# Designing a nanobody against a DUF960 protein

The target was a DUF960 domain-containing protein from Staphylococcaceae.

Target sequence: MKKFTTKTINHLVPKNVQSTLFSLVEKREIEYSRLFNKKPDYLSVFSLKILPNEIKIIFTQEDPEFNQIMTIKNSEYFAIDKIYIFRDDKSDDSFLTMLTPEEY

Starting nanobody, numbered sequentially like the target: EVQLVESGGGLVQPGGSLRLSCVGSGRTLRIRSRGWYRQAPGQEPEFLARIRFLGSTDYADSVKGRFTISRDLAKSTVYLQMDYLKPEDTAVYYCNAELFTRGAEAWGQGTQVTVSS

Modelled complex:
């Protein structure tokens, strides 16, 4: 899928974190579609807890309900603790946009 | 459910200006775009302006240069600034929200704008 980010995301969120969150959405899309032959929720919500050497990630979707918790290694602090990724299906192609709740 | 409430309509002289407001509440996270339409008696609804969730805008040719859509994200509010108003702009003005779910949208109840010489 084609991926877009806002200026705030690009400025404040490390690239490896951006890539990780996009990959989680794409994996969710693939796995759900294989099991149910339809798309999962277009809204993905990521709650982040940034610790000295790791980030705790809570990945949720509302409809159908989905929750996944994971931890990744991280050495960089950043001042964002919630991120949205939307899948836009308005055309024959789909793309993902990453933004903060304040930008929505 | 998304709820939209318009305000700012009224009576204005030709050549005057008016600013409409549309306050959103409820599940506003699901909104792809917000916009303005108008309808005069006996006429079809007319698209005027749209602002997409990343901030890009579209305008109908009939209002380009005179109408400006803008937003205040902290207040969940979208505005329509209308300048150089003409009697032909007299209508009920509706705000609209297009949701990310295909074909889903929400509408306000409308606000009357009257431009009278």

All structures and mutation effects described here came from computational predictions, not measurements.

## CDR1 and CDR2

The first step was L29F, in the nanobody's CDR1. The starting design had no reliable pose, so L29 had no known partners. Predicted binding was weaker. The variant was equally hard to place, leaving no contacts to explain why, and the starting design remained the template.

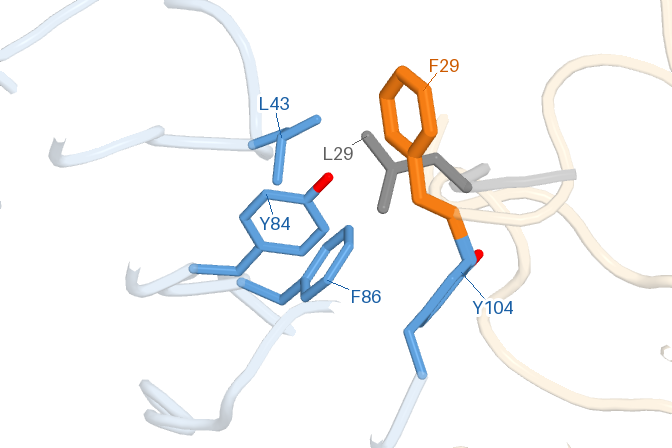
L29F near target L43, Y84, F86 and Y104, with the old side chain gray, the new one orange and target residues blue. Throughout, dashed lines are the polar contacts of just the one model drawn; the text follows the consensus of the predictions, so the two can differ.

R27H changed another CDR1 residue with no assignable contacts. It came out behind in the prediction and was dropped. The pose was still uncertain, so the cause was unclear.

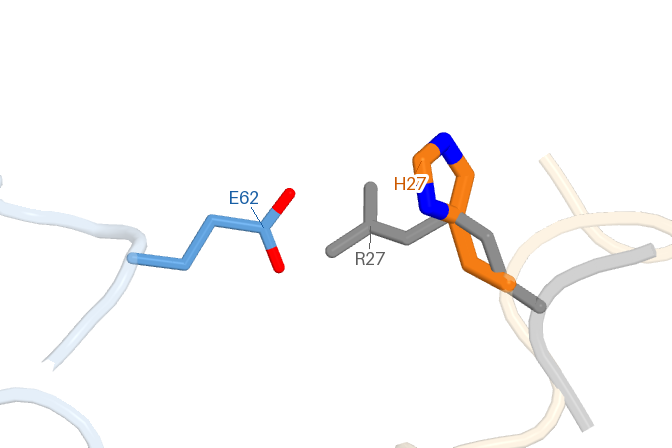
R27H beside target E62.

Next, I31M in CDR1 was paired with R52T in CDR2, again on the unplaced starting design. Predicted binding was stronger, and this variant became the template. It had a defined pose, in which the backbone of M31 hydrogen-bonded to target Y104, while T52 made no consistent contact. Neither mutation was tried alone, so the credit could not be divided.

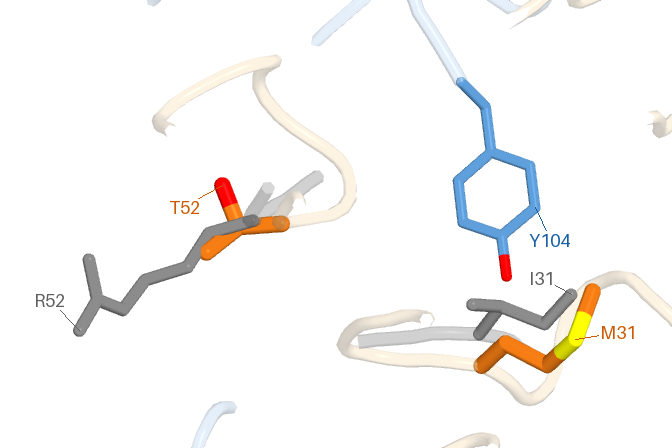
I31M and R52T with target Y104.

## CDR3 and the aromatic contacts

F100G and R102S were made together in CDR3. F100 had rested against target Y42, F86 and D88, and R102 had formed a salt bridge with target D92. The pair was predicted to be very harmful and was discarded. The nanobody could no longer be placed reliably, perhaps because it had lost the ring, the charge or both.

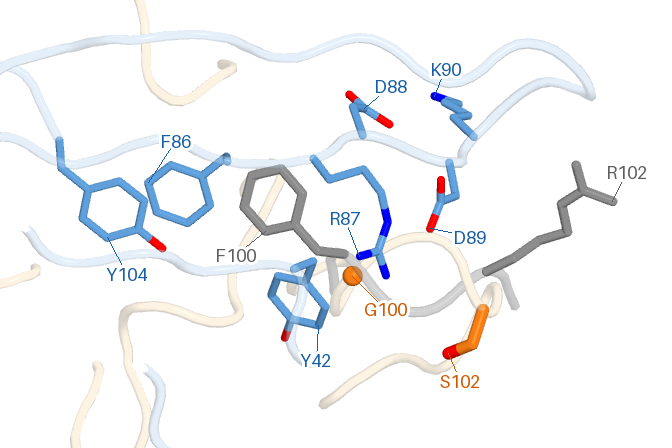
F100G and R102S overlaid on the template's pose, near target Y42, F86, D88 and K90.

F53W enlarged a CDR2 ring that lay against target F86, T97, L99 and Y104. Predicted binding was weaker, so F53 stayed. No clear pose emerged, and the bulkier tryptophan may have fitted this largely hydrophobic patch poorly.

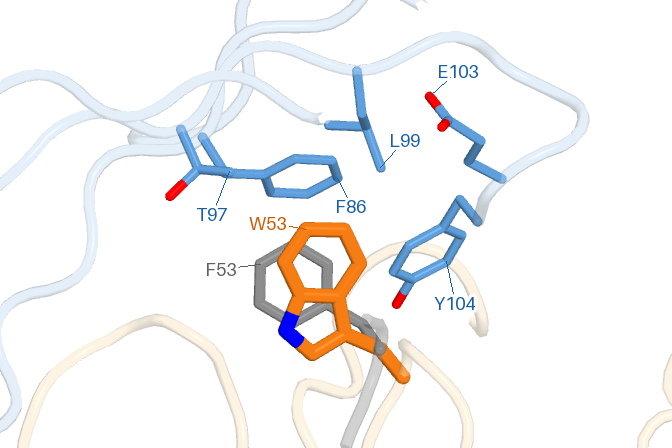
F53W among target F86, T97, L99 and Y104.

The following step, L99F, changed the nanobody's own L99, a CDR3 residue with no stable hold on the target. It came out far ahead in the prediction and became the template.

F99 itself only grazed target Y42 and K90, but other residues gained hydrogen bonds: R30 through its backbone to target Y42, F100 backbone to backbone with target D89, and R102 to the backbone of target K90. Meanwhile, L54 and framework residue L73 stopped packing against target T97 and E103, respectively. The benefit was probably indirect, with the ring helping to position the loops.

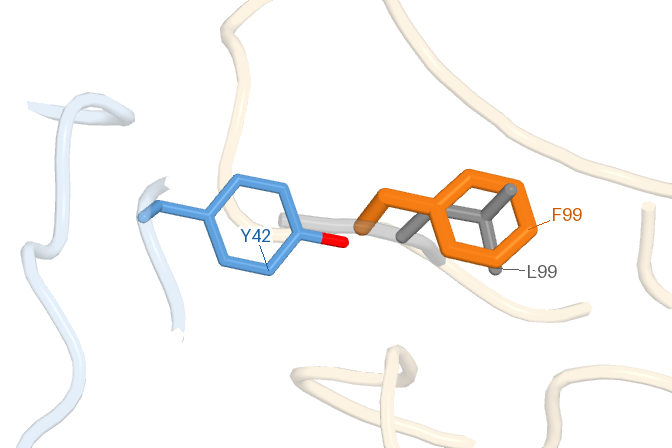
L99F beside target Y42.

F100R replaced the ring lying on target Y42, F86 and D88, at the position whose backbone now paired with target D89. Predicted binding was much weaker, and F100 was retained. The variant had no convincing pose. Despite the nearby aspartates, a flexible, charged side chain was apparently a poor substitute for a ring against aromatic neighbors.

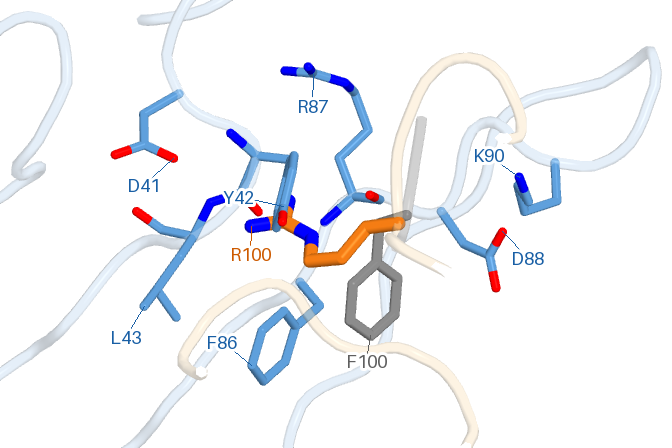
F100R overlaid on the template's pose, near target Y42, F86 and D88.

In CDR2, L54I altered a residue that only brushed target T6, T97, L99 and E103. The variant fell far behind in the prediction and was set aside. Its pose became uncertain, which such light contacts do not explain. Isoleucine branches closer to the backbone and might have disturbed the loop's shape.

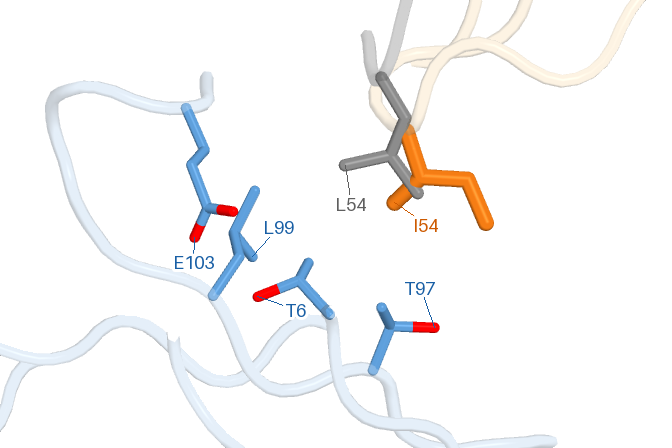
L54I near target T6, T97, L99 and E103.

## CDR1 and the target's acidic residues

T28I and R30E came as a pair. The backbones of both T28 and R30 had hydrogen-bonded to target Y104. R30 had also bonded to and packed against target Y42, and formed salt bridges with target D41 and E62. Predicted binding was far weaker, and neither mutation was kept. The pose was lost. A glutamate facing acidic residues was a plausible cause, though T28I may have contributed.

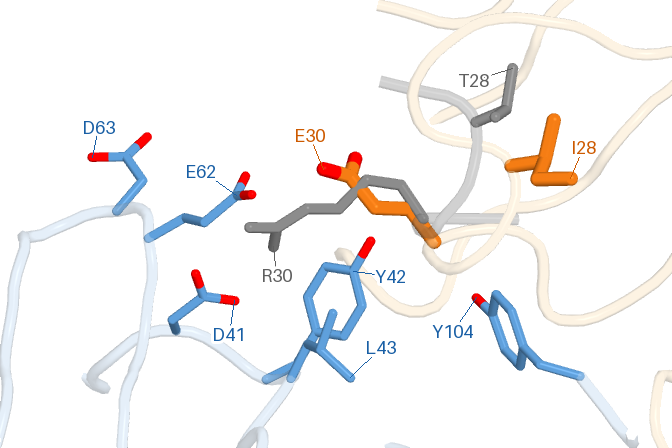
T28I and R30E near target D41, Y42, E62 and Y104.

R32H shortened a CDR1 side chain that had packed against target D88 and K90 and made a salt bridge with D88. This was predicted to be very helpful, and H32 joined the template.

The histidine hydrogen-bonded to target D88 and still lay against K90. F100 gained a backbone-to-backbone bond with that lysine, while nanobody E98 stopped packing on it. A compact, mostly neutral side chain may have satisfied the aspartate without putting a positive charge beside the lysine.

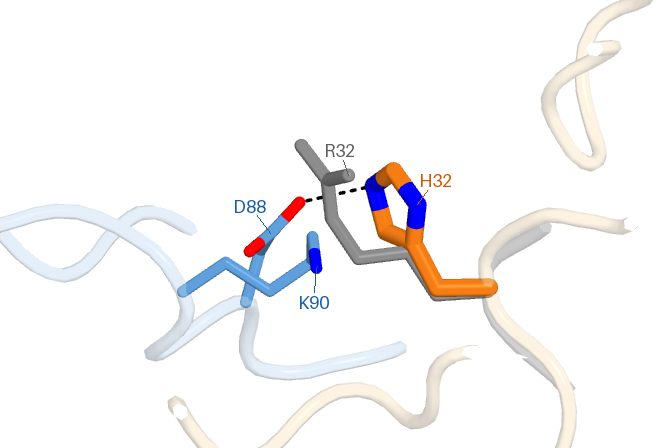
R32H with target D88 and K90.

L29W revisited position 29, where the leucine now nestled against target L43, Y84, F86 and Y104. It came out behind in the prediction, so the leucine stayed. W29 packed on target E62 and Y104 and hydrogen-bonded to both, reaching Y104 through its backbone, but it had left L43, Y84 and F86. Given the earlier L29F result, this hydrophobic spot seemed to suit leucine better than an aromatic ring.

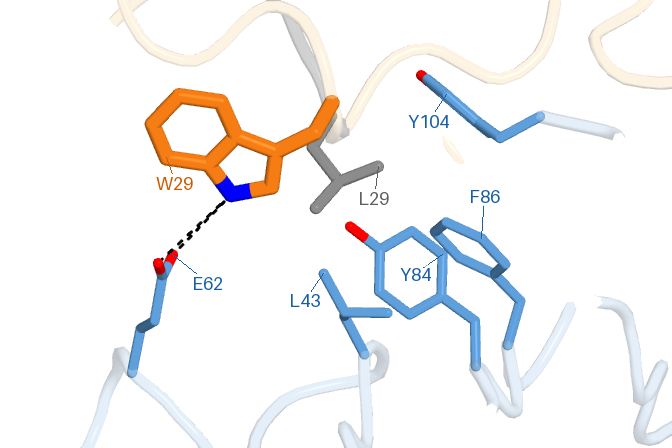
L29W among target L43, E62, Y84, F86 and Y104.

## The CDR2 and CDR3 side chains

F53L removed the CDR2 ring, which at this stage packed against target T97, L99 and Y104. Predicted binding was much weaker, and the template was unchanged. L53 reached only Y104. Nanobody L29 also lost its packing on target F86, although L73 regained target E103. With tryptophan also disfavored, phenylalanine appeared to have the size and shape this patch needed.

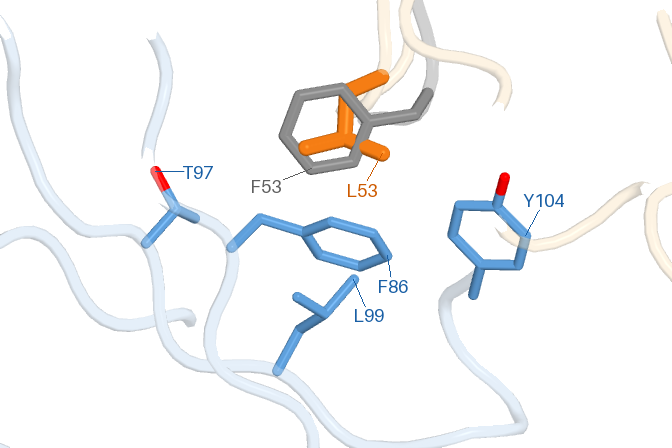
F53L near target F86, T97, L99 and Y104.

F100N was then combined with R102K. F100 had packed on target Y42, F86 and D88 and paired with the backbone of D89 and K90. R102 had lain along target K90, bonded to the backbone of K90 and S91, and formed a salt bridge with D92.

The combination was predicted to be very harmful and was not carried forward. No dependable pose remained. Asparagine lacks the ring's hydrophobic surface, and lysine keeps arginine's charge but offers fewer hydrogen-bond donors. Either could have mattered.

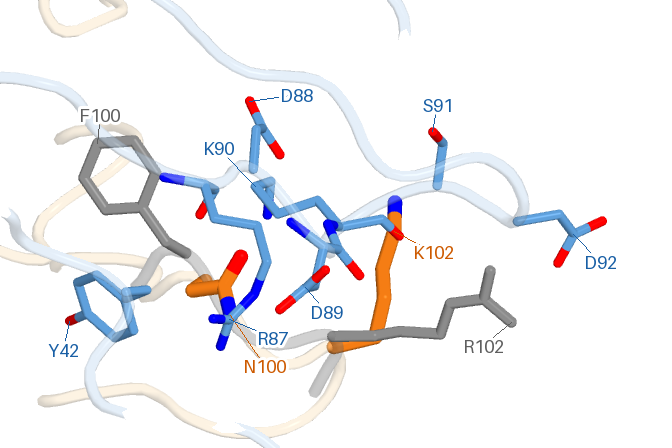
F100N and R102K overlaid on the template's pose, near target Y42, D88, D89, K90, S91 and D92.

## The polar side chains of CDR1

R30I changed, on its own, the arginine that bridged to target D41 and E62, packed on Y42 and made backbone bonds to Y42 and Y104. It finished far behind in the prediction, so R30 remained. The variant could not be placed with confidence. Like glutamate earlier, isoleucine could not form those salt bridges, suggesting that a long, positive side chain mattered here.

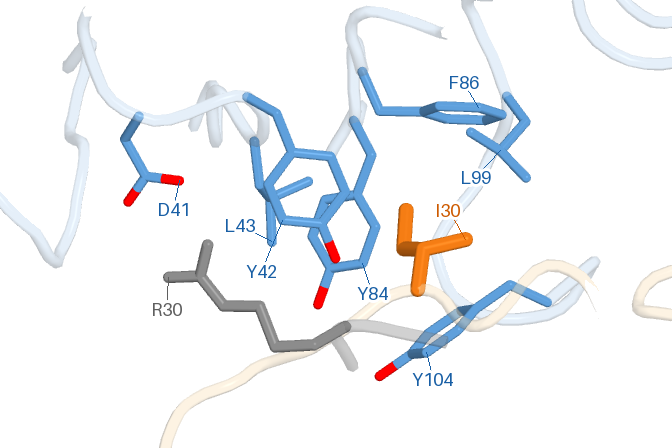
R30I near target D41, Y42, L43 and Y104.

R27N replaced an arginine that formed salt bridges with target E62 and D63. The mutation was predicted to be harmless but brought no gain, and the template kept R27. N27 made only glancing contact with E62. The lost bridges apparently contributed little, though that left the earlier setback with R27H unexplained.

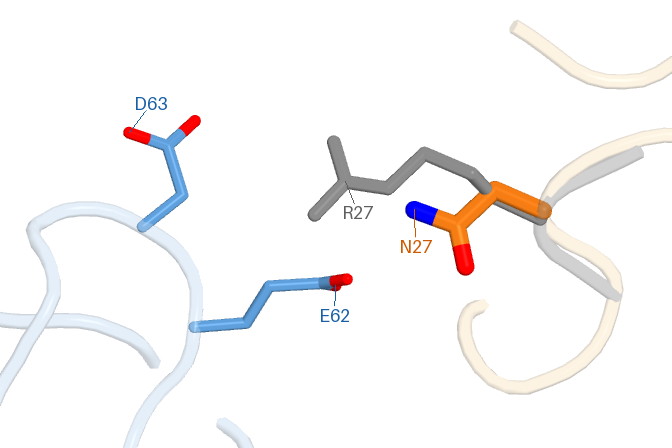
R27N beside target E62 and D63.

H32D put an acid in place of the histidine that hydrogen-bonded to target D88 and rested on K90. Predicted binding was far weaker, and H32 was kept. The pose again became uncertain, probably because repulsion from D88 outweighed any attraction to K90.

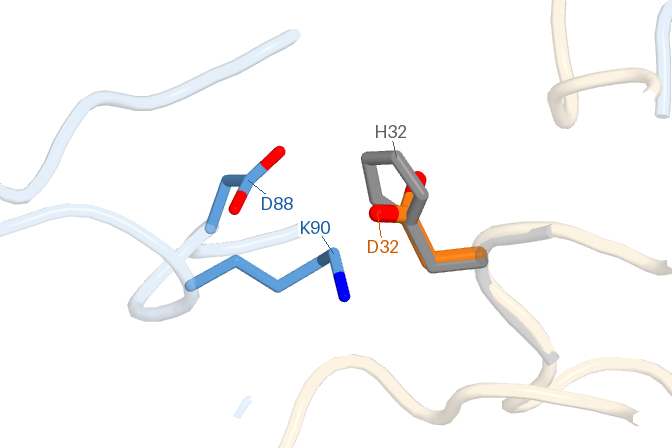
H32D overlaid on the template's pose, with target D88 and K90.

## What this target wants from a binder

The best design carried I31M, R32H, R52T and L99F. It came out far ahead of the start in the prediction and had a confidently modelled interface.

Final sequence: EVQLVESGGGLVQPGGSLRLSCVGSGRTLRMHSRGWYRQAPGQEPEFLARITFLGSTDYADSVKGRFTISRDLAKSTVYLQMDYLKPEDTAVYYCNAEFFTRGAEAWGQGTQVTVSS

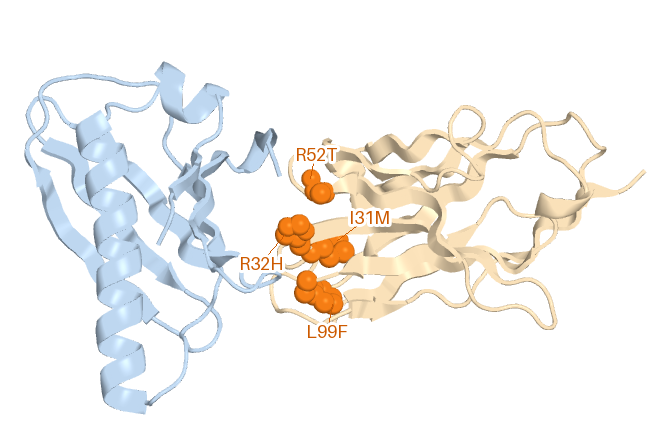
The final complex, with the target pale blue, the nanobody pale orange and the side chains that differ from the start as orange spheres.

The predictions favored closely fitted hydrophobic side chains on the nanobody: leucine at 29 against target L43, Y84, F86 and Y104; phenylalanine at 53 against target T97, L99 and Y104; and phenylalanine at 100 against target Y42, F86 and D88. Phenylalanine at 99 also helped, probably indirectly.

Around these, they favored arginine at 30 for target D41 and E62, and histidine at 32 for target D88 and K90. Nanobody R102 reached target D92, and E98 formed a salt bridge with target K90, but neither was tested alone. Backbone hydrogen bonds tied CDR1 to target Y104 and CDR3 to target D89 and K90, while the salt bridges of R27 appeared dispensable.

The changes to avoid, according to the predictions, were aromatic rings at 29, tryptophan or leucine at 53, isoleucine at 54, an acid at 32, and giving up either the arginine at 30 or the ring at 100.